# A Minibinder on a Bacterial Thioesterase, Mutation by Mutation

The target is an acyl-CoA thioester hydrolase from Bacteria; the sequence shown may be one domain of it.

Target sequence: MSERTRPGRADFRHFLEIPTRWGDNDAYAHVNNVVYYSFFDTVVSRFLLASGAIDLRTSTVIGVVVETGCRYLAPISFPDLVTAGLRVSRVGNTSIRYEIGIFRNSEEEASAEGHFVHVYVDRETQTRPTPLPQALRDAVSPLLVAP

The binder is a 94-residue minibinder.

Starting design: SRFLELLATADSVLRPLGARPLEVRLRGRGPAGLFLLAAMSADPNAEVLFSLASPEIARRLAEAMRRDPRYEVVSVDPENRTVVLRRRRDYRDQ

Folding the sequences together gives this model.
Amino acid sequence: MSERTRPGRADFRHFLEIPTRWGDNDAYAHVNNVVYYSFFDTVVSRFLLASGAIDLRTSTVIGVVVETGCRYLAPISFPDLVTAGLRVSRVGNTSIRYEIGIFRNSEEEASAEGHFVHVYVDRETQTRPTPLPQALRDAVSPLLVAP
Amino acid sequence: SRFLELLATADSVLRPLGARPLEVRLRGRGPAGLFLLAAMSADPNAEVLFSLASPEIARRLAEAMRRDPRYEVVSVDPENRTVVLRRRRDYRDQ
């Protein structure tokens, strides 16, 4: 088994295509590093909404990001197509670690890899971790990967 | 968000050098460790770590960010090519 430095598409469980936009590029024609975090947020948020585990109007428990990071492995430029691959590496009592691979066009190795650690809290107070709702646990279970 | 502003500012320093960070991480450092890309202003202890390609790039980033009144350099470790940054607690938004 070889050590992996760039994740591949096979390492992920859910995918979302995100077209790049002219405004994503910086002055030297690469997608700005800031934009990568919007890709992460987009794939996680859209997955959770589509699953029904979270509803922007009615959910009483929300995820707040307590840690994030990005490894920038290769550049991406408009008009590349981004495919954001999503997996879950850990489900705790109150937290979920989402991992994201960013794939350029048809390439099999990620151009970036990132993560969000969400802690789920009461929506009104946003201060105390709460146990994950069962619907949320069920929704993310298919994304879970073994260590 | 204030994390993304910090990242954009750091990128503006790095791009003229032909540099790109290898990794950027944001982590809360407050009592609960809770908060938050959007809540960086609510956790004044949140830190952003940059892993860079060379000691010189790390030094150059630290020098430039130290001059920005919005930010402080918590640490710079050229041997490990890392810089840790934080928003200054006493800076008032416009």
């Amino acid at each position: 088994m070889s050590e992996r430095t760039r994740p591949g598409r096979a390492d992920f469980r859910h995918f979302l295509e995100i077209p790049t936009r002219w405004g994503d590029n910086d002055a030297y024609a690469h997608v700005n590093n800031v934009v990568y975090y919007s890709f992460f947020d987009t794939v996680v948020s859209r997955f959770l909404l589509a699953s029904g585990a979270i509803d922007l109007r009615t959910s009483t428990v929300i995820g707040v990001v307590v840690e994030t990071g990005c490894r920038y492995l290769a550049p991406i430029s408009f008009p590349d197509l981004v495919t954001a691959g999503l997996r879950v590496s850990r489900v705790g009592n109150t937290s979920i670690r989402y991992e994201i691979g960013i794939f350029r066009n048809s390439e099999e190795e990620a151009s970036a890899e990132g993560h969000f650690v969400h802690v789920y809290v009461d929506r009104e107070t946003q201060t105390r971790p709460t146990p994950l709702p069962q619907a949320l646990r069920d929704a993310v279970s298919p994304l879970l990967v073994a260590p | 968000s204030r994390f993304l502003e910090l990242l954009a500012t750091a990128d503006s320093v790095l791009r003229p050098l032909g540099a790109r960070p290898l990794e950027v991480r944001l982590r809360g450092r407050g009592p609960a460790g809770l908060f938050l890309l959007a809540a960086m202003s609510a956790d004044p202890n949140a830190e952003v770590l940059f892993s860079l390609a060379s000691p010189e790039i790390a030094r150059r980033l630290a020098e430039a960010m130290r001059r920005d009144p919005r930010y402080e350099v918590v640490s710079v470790d050229p041997e490990n090519r890392t810089v840790v940054l934080r928003r200054r607690r006493d800076y008032r938004d416009q």

The site on the target combines a helix carrying Asn33, Val34 and Tyr37, a strand running from Val66 to Tyr72, and a loop with Asp26 and Tyr28. The binder meets it with three elements. Helix 1 places Phe3, Leu4 and Leu7 against target Tyr37, while Asp11 sits at Asn33 and Arg15 forms a salt bridge with Asp26. Strand 1, residues 22 to 26, pairs backbone to backbone with the target strand. Helix 2 lays Leu34, Leu36 and Leu37 over greasy target residues such as Val65 and Val66.

All structures and binding effects here are computed by a model, not measured in a laboratory.

Each design is compared with the parent, the best design so far. A design that scores above the parent replaces it, and all its mutations carry forward; otherwise they are dropped.

## 1. E23T + L36V

This design changes strand 1 and helix 2. It scores below the parent. Thr23 still packs against target Arg71, as Glu23 does. Val36 leaves target Val64 and its backbone hydrogen bond with Val65, touching Asp41, Val65 and Phe116 instead. The pose shifts, and binder Leu34 loses Val66. One likely factor is charge: threonine cannot offer Arg71 the negative partner that glutamate does.

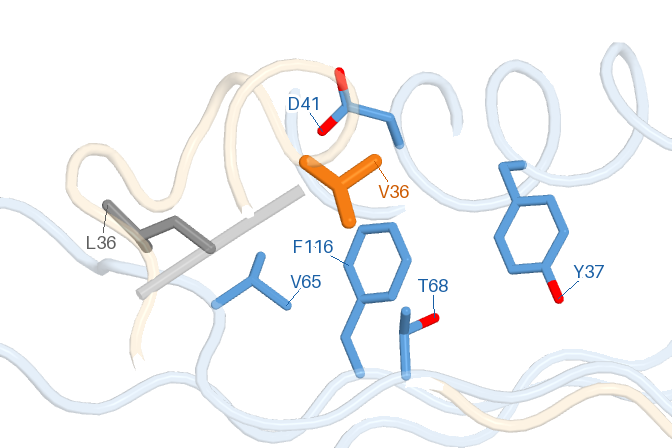
L36V, with the old side chain gray, the new one orange and target residues including Val65 and Phe116 blue. Only one of the repeated predictions is pictured each time, with dashes for its possible hydrogen bonds; the discussion ignores those that don't recur across predictions.

## 2. R15S + R20E + E23T + R27S

Four mutations fall on helix 1, strand 1 and the loops beside it. Together they are predicted to be strongly deleterious. In the parent, Arg15 pairs with target Asp26, Arg20 hydrogen-bonds to Asn33 and Tyr36, Glu23 packs on Arg71, and Arg27 only grazes Val66. The model finds no trustworthy placement for the new design, so its contacts cannot be read. Losing the positive charge opposite Asp26 probably contributes.

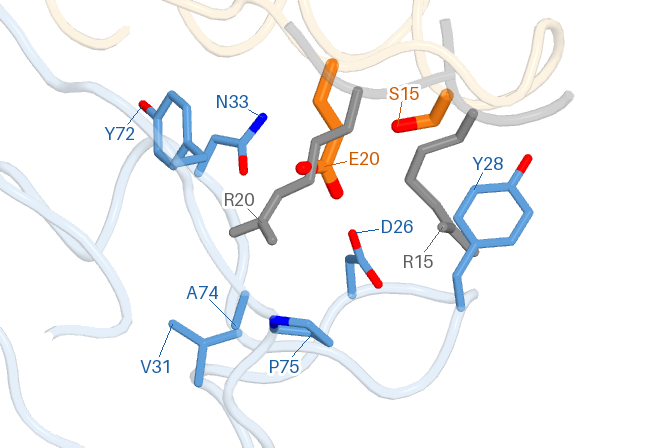
R15S and R20E, near target residues Asp26, Tyr28, Asn33 and Tyr72.

## 3. R20I + L22I + R25S + R27I

Here three arginines and a leucine change in and around strand 1. The calculation disfavors the result. Ile22 keeps its backbone pairing with target Tyr72, but Ile20 loses the hydrogen bonds to Asn33 and Tyr36, and Ser25 loses the salt bridge with Glu67. Ile27 now packs on Glu67, while Leu7 gains Asn33 and Met40 gains Thr68. The new contacts seem not to repay the lost polar and charged ones.

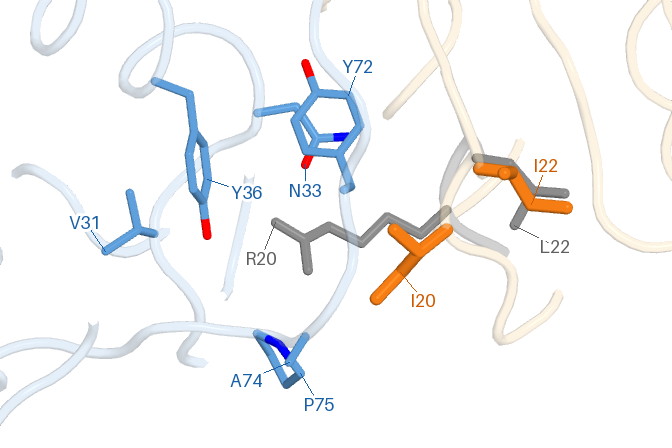
R20I and L22I, with target residues Asn33, Tyr36 and Tyr72.

## 4. P21L + L26H

One mutation sits in the loop before strand 1, the other within the strand. The predicted effect is positive, and this design becomes the parent. Leu21 packs on target Tyr72, as Pro21 did. His26 keeps the backbone pairing with Thr68, though its side chain no longer packs there. The pose shifts, costing Arg20's hydrogen bond to Asn33, Val24's backbone hydrogen bond to Tyr37 and Leu34's packing on Val66. These contacts do not explain the gain, nor which mutation deserves credit.

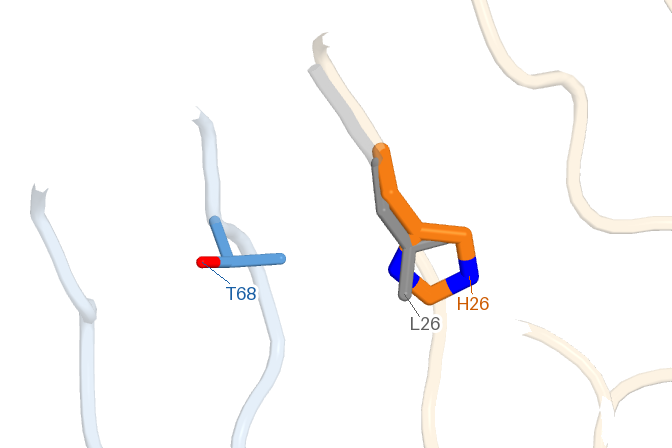
L26H, beside target Thr68.

## 5. D11S + L34T

These mutations fall on helix 1 and helix 2. They are expected to help, and both carry forward. Asp11 hydrogen-bonds to target Asn33 but lies close to Asp26, which has the same charge; Ser11 keeps the Asn33 contacts without that charge. Thr34 gives up packing on Leu56 and Ile62, and its side chain hydrogen-bonds to the backbone of Gly63. The pose shifts and Leu7 gains Asn33. Relief of repulsion at position 11 is a plausible reason, though L34T could also contribute.

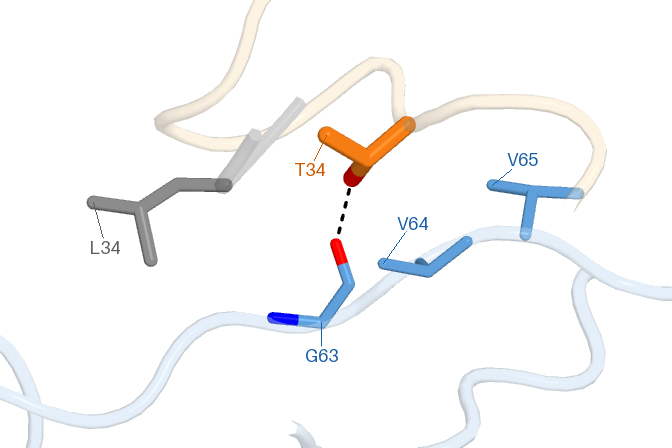
L34T, with the old binder laid onto the new pose, near target residues Gly63, Val64 and Val65.

## 6. R15K + R25T + G33M + A38L

This design alters helix 1, strand 1 and two positions in helix 2. It ranks below the parent. Lys15 keeps the salt bridge with target Asp26 and adds packing on Tyr28. Thr25 touches Thr68 and Gly69 as lightly as Arg25 does. Met33, however, loses Gly33's backbone pairing with Val65, and Leu38 loses a faint contact with Gln126. Met33 may simply be too large where glycine sat, but the four mutations are not separated.

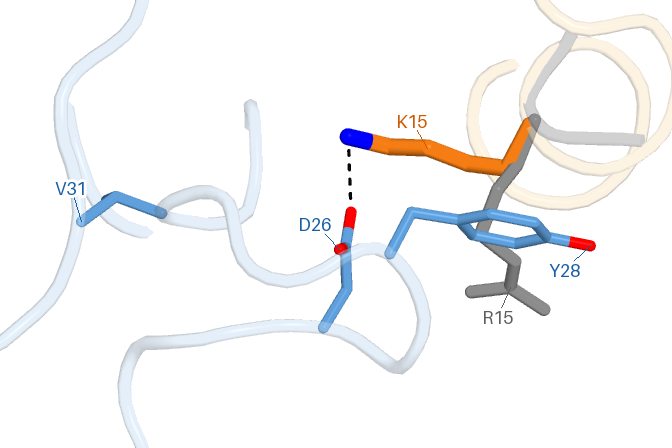
R15K, with target residues Asp26, Tyr28 and Val31.

## 7. V24N + R25L

Two neighbors in strand 1 change. The design is strongly disfavored by the calculation. In the parent, Val24 pairs through its backbone with target Cys70 and packs on Tyr72, while Arg25 only skims Thr68 and Gly69. The new design has no reliable pose from which to read contacts. Polar asparagine is probably a poorer neighbor than valine for the Tyr72 ring.

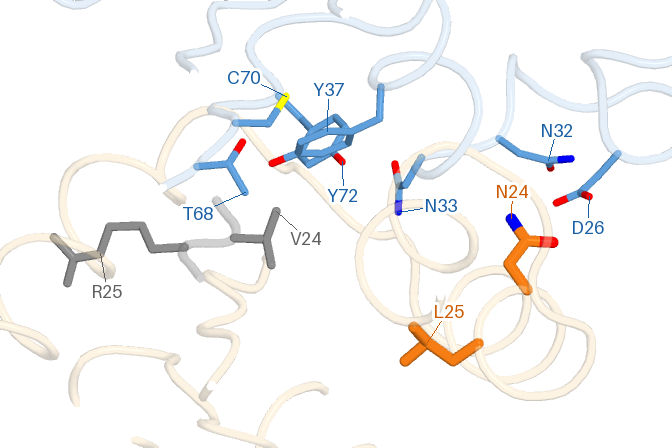
V24N and R25L, laid onto the earlier design's pose, near target residues Tyr37, Thr68, Cys70 and Tyr72.

## 8. R25K + F35L

The pair touches strand 1 and helix 2. It is predicted to be roughly neutral, so the parent stays. Lys25 keeps both the positive charge and the light touch on target Thr68 and Gly69. Leu35 loses Phe35's packing on Asp41, Val65 and Phe116. As the pose shifts, His26 gains packing on Glu67 and a side-chain hydrogen bond to the backbone of Thr68. Gains and losses may roughly cancel.

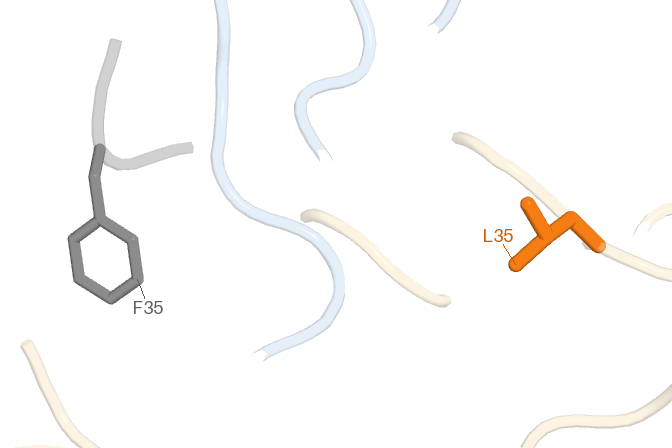
F35L, with the old binder laid onto the new pose and no target residue close enough to be drawn.

## 9. V24T + A32L

Strand 1 and helix 2 each take one mutation. The combination is expected to hurt. Thr24 keeps the backbone pairing with target Cys70 and gains a hydrogen bond to Tyr37, but loses packing on Tyr72. Leu32 trades a backbone hydrogen bond with Val65 for packing on Val65 and Val66. Met40 gains Val65 and Thr68, while Ser11 and Arg15 lose packing on Asn33 and Asp26. Threonine, more polar than valine, may suit the Tyr72 side less well.

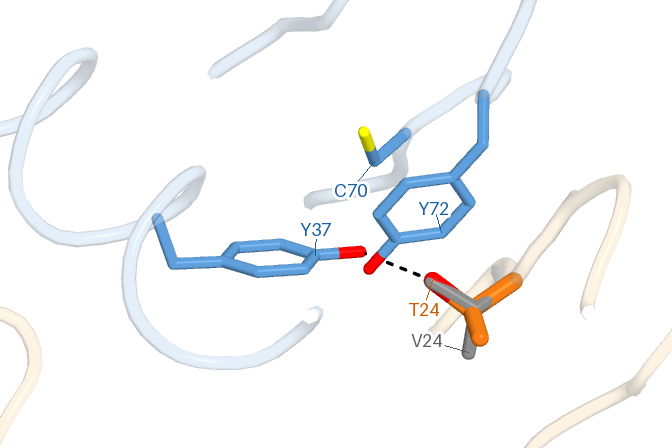
V24T, with target residues Tyr37, Cys70 and Tyr72.

## 10. R25H + A38I

Again one mutation is in strand 1 and one in helix 2. The predicted effect is strongly negative. His25 packs on target Glu67, and Val24 gains Tyr37 as the pose shifts. Against that, Ile38 loses Ala38's slight contact with Gln126, and Ser11 no longer packs on Asn33. These modest changes do not account for so large a drop.

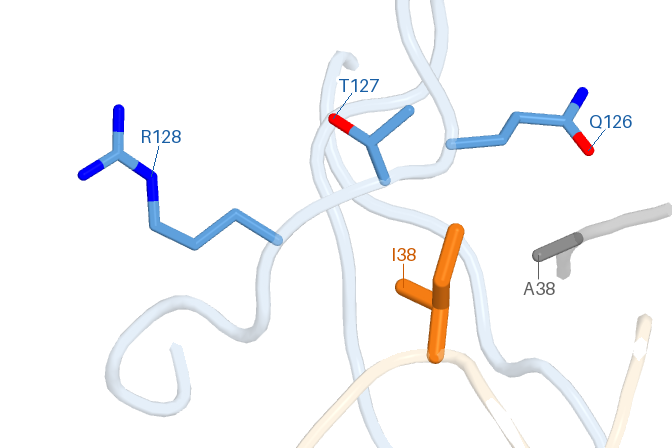
A38I, with the old binder laid onto the new pose, near target residues Gln126, Thr127 and Arg128.

## 11. L21P + L37E

The first mutation restores the starting proline in the loop; the second puts a charge in helix 2. The design scores far below the parent. Pro21 still packs on target Asn33 and Tyr72. Glu37 loses all of Leu37's packing on Ile54, Leu56 and Ile62. With the pose shift, Ser11 loses packing on Asn33, and Arg20 loses its side-chain hydrogen bond to the backbone of Tyr72. A charged side chain probably suits that greasy patch poorly, although L21P may also cost something.

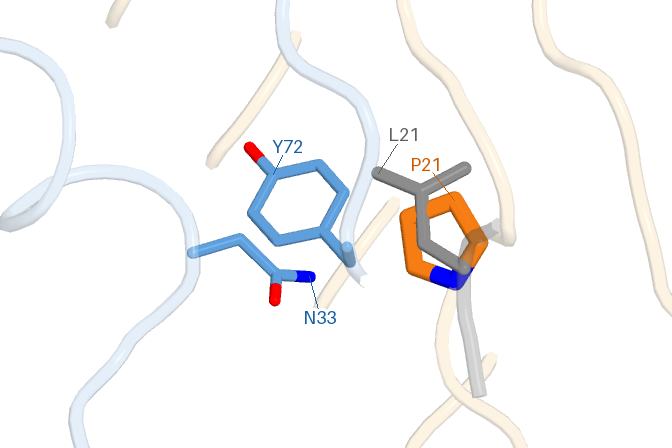
L21P, with target residues Asn33 and Tyr72.

## 12. R15Q + V24L

Helix 1 and strand 1 change together. This design is predicted to be strongly deleterious. Gln15 still packs on target Asp26 and reaches Tyr28, but the salt bridge is gone. Leu24 keeps the backbone pairing with Cys70 while its packing moves from Tyr72 to Tyr37. The shifted pose also gives Phe35 a contact with Ser45 and Met40 one with Val65. Neutral glutamine cannot replace arginine's charge opposite Asp26, which likely matters here.

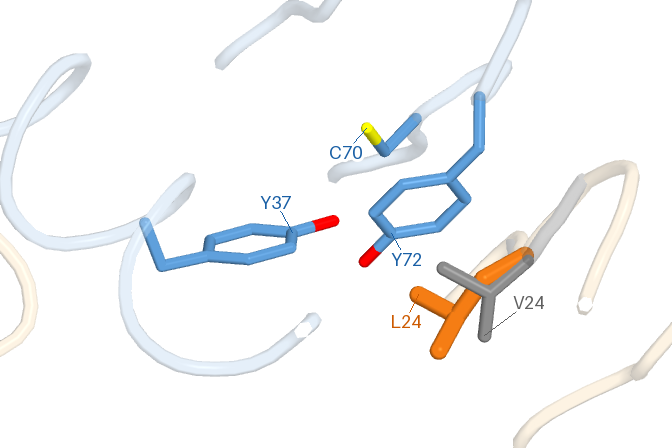
V24L, with target residues Tyr37, Cys70 and Tyr72.

## 13. R15K + L36M + L37A + P44E

One mutation lies in helix 1 and three in helix 2. The design scores above the parent and replaces it. Lys15 preserves the salt bridge with target Asp26 and adds packing on Tyr28. Met36 loses Ser45, Ala37 loses Ile54, Leu56 and Ile62, and position 44 touches nothing before or after. In the shifted pose, His26 packs on Glu67 and its side chain hydrogen-bonds to the backbone of Thr68, while Arg20 loses the backbone of Tyr72. Better polar contacts around strand 1 may outweigh the helix 2 losses, but no single mutation can be credited.

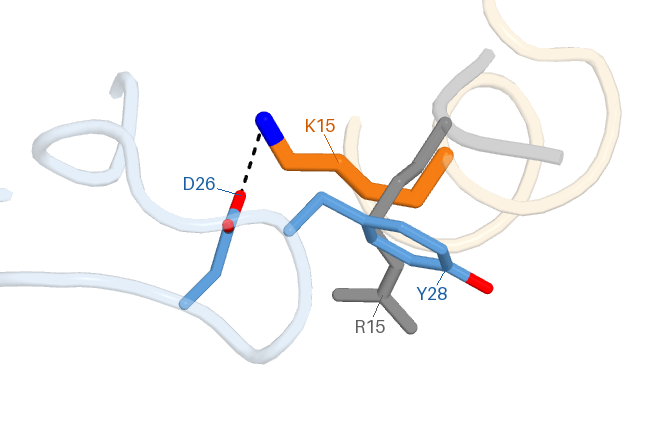
R15K, with target residues Asp26 and Tyr28.

## 14. L7I + L21F

Two leucines facing the target change, one in helix 1 and one in the loop. The calculation strongly disfavors them. Ile7 keeps target Val34 and Tyr37 but loses Asn33; Phe21 keeps both Asn33 and Tyr72. Elsewhere, Leu4 gains Val34, and the backbones of Lys15 and Val24 gain hydrogen bonds to Tyr28 and Tyr37. Yet Ser11 loses its hydrogen bond to Asn33, and Lys15 loses its salt bridge with Asp26. Those polar losses are the likeliest explanation.

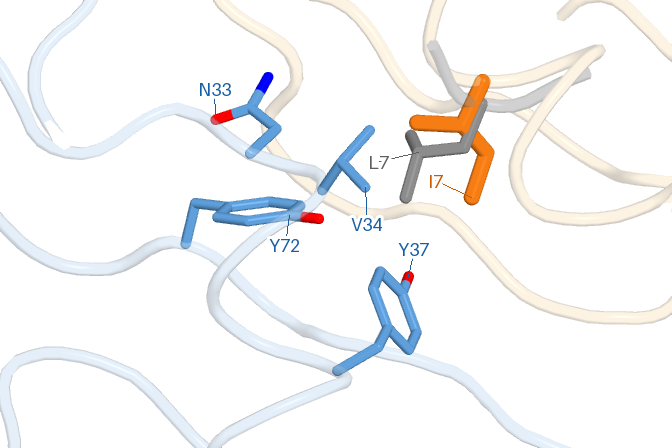
L7I, with target residues Asn33, Val34, Tyr37 and Tyr72.

## 15. K15Y + E23W

Both mutations replace a charged residue with a large aromatic one. The predicted effect is strongly negative. In the parent, Lys15 pairs with target Asp26 and Glu23 packs on Arg71. The new design yields no dependable pose, so its own contacts stay unknown. Neither aromatic residue carries the charge that complements its target neighbor, which may be part of the problem.

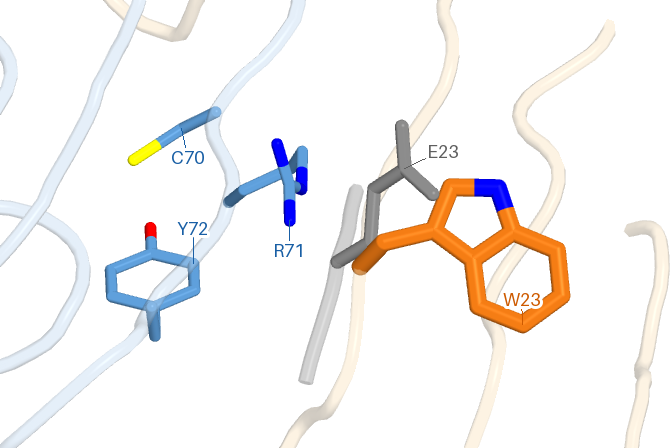
E23W, laid onto the earlier design's pose, near target residues Cys70, Arg71 and Tyr72.

## 16. R20K + V24A

The loop and strand 1 each change once. The design ranks below the parent. Position 20 has no target contact before or after. Ala24 keeps the backbone pairing with target Cys70 and gains a backbone hydrogen bond to Tyr37, but no longer packs on Tyr72. Suspicion therefore falls on alanine's smaller side chain, though the pair is never separated.

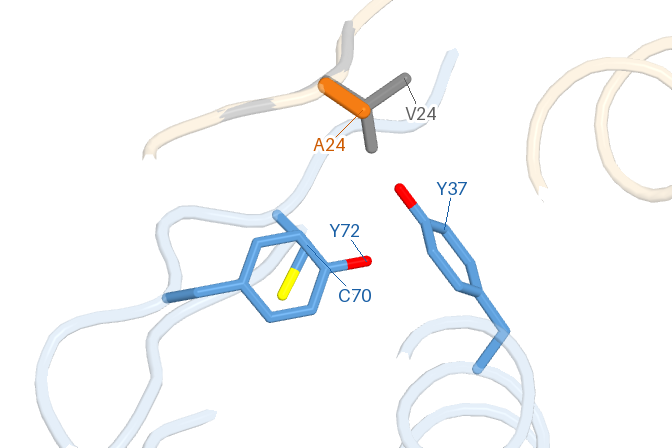
V24A, with target residues Tyr37, Cys70 and Tyr72.

## 17. L21I + E23D + V24F + A39V

Three mutations cluster around strand 1, and a fourth lies in helix 2. Together they are expected to hurt badly. Phe24 keeps the Cys70 pairing and packs widely over target Thr68, Gly69, Cys70 and Tyr72. Asp23 still meets Arg71, Val39 gains Val64, and Ile21 loses Asn33. Leu7 loses Tyr37, and His26 loses both Glu67 and the backbone of Thr68. The bulk of Phe24 may disturb its neighbors, despite its own added contact.

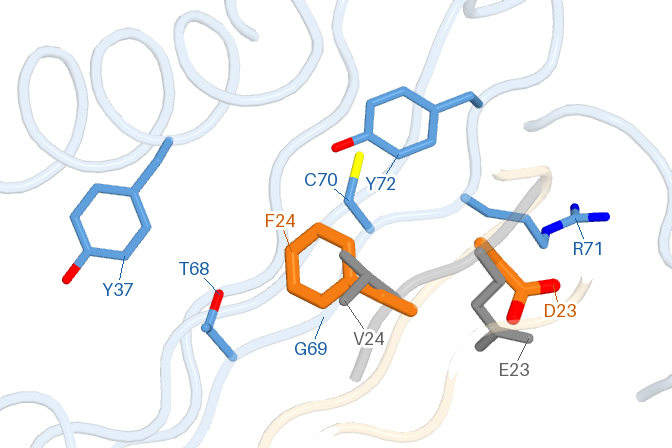
E23D and V24F, with target residues including Tyr37, Arg71 and Tyr72.

## 18. L4I + A8L

Both mutations are in helix 1. The design falls far below the parent. Ile4 packs on target Val34 and Tyr37, and Leu8 on Val34, so greasy contact grows. Val24 also gains Tyr37, and His26 packs on Thr68. But the pose shifts: Lys15 loses its salt bridge with Asp26, and His26 loses Glu67 and its hydrogen bond to the backbone of Thr68. The extra greasy contact apparently does not compensate.

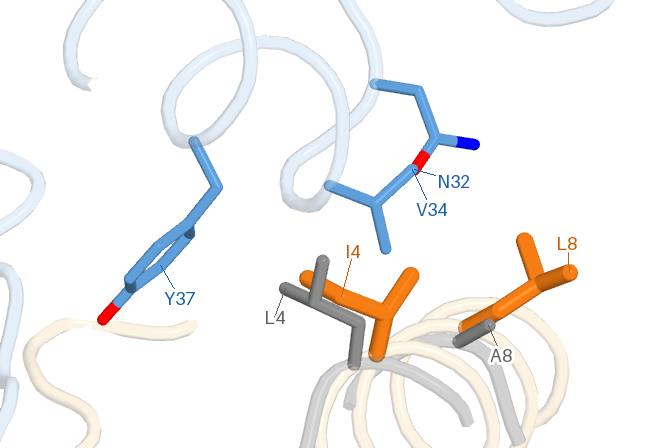
L4I and A8L, with target residues Asn32, Val34 and Tyr37.

## The Best Design

The best design is the one from trial 13, carrying D11S, R15K, P21L, L26H, L34T, L36M, L37A and P44E. It is predicted to bind far better than the starting design, with a confidently modelled interface.

Final design: SRFLELLATASSVLKPLGARLLEVRHRGRGPAGTFMAAAMSADENAEVLFSLASPEIARRLAEAMRRDPRYEVVSVDPENRTVVLRRRRDYRDQ

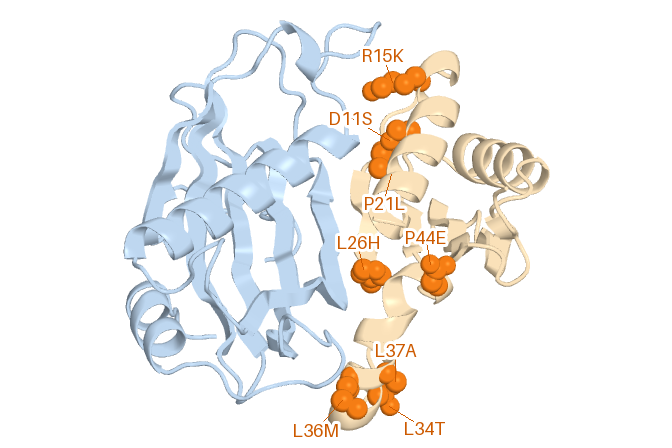
The whole complex, with the target pale blue, the binder pale orange and the side chains that differ from the start shown as orange spheres.

## What This Target Wants from a Binder

The predictions favor a greasy face on helix 1: Phe3, Leu4 and Leu7 against target Tyr37, with Leu7 also reaching Asn33 and Val34. Isoleucine at 4 or 7 appears only in designs that score far lower, each time with a second mutation. Farther along the helix, a small polar Ser11 suits Asn33 without adding negative charge near Asp26. Position 15 wants a positive charge for Asp26: lysine appears in the best design, while serine, glutamine and tyrosine all accompany large losses.

In the loop, Leu21 is favored over the proline, phenylalanine and isoleucine tried, though never in isolation. In strand 1, backbone pairing with Tyr72, Cys70 and Thr68 forms the frame. Val24 is the most consistent side chain: asparagine, threonine, leucine, alanine and phenylalanine all come with lower scores, again always in company. Keeping Glu23 near Arg71 and His26 near Glu67 and Thr68 also looks sensible.

Helix 2 is harder to read. Its large greasy residues at 36 and 37 can shrink or change within an improved design, whereas a charge at 37 appears in a much poorer one. The predictions advise against losing the charge at 15, altering Val24, or adding greasy bulk to helix 1 at the expense of polar contacts.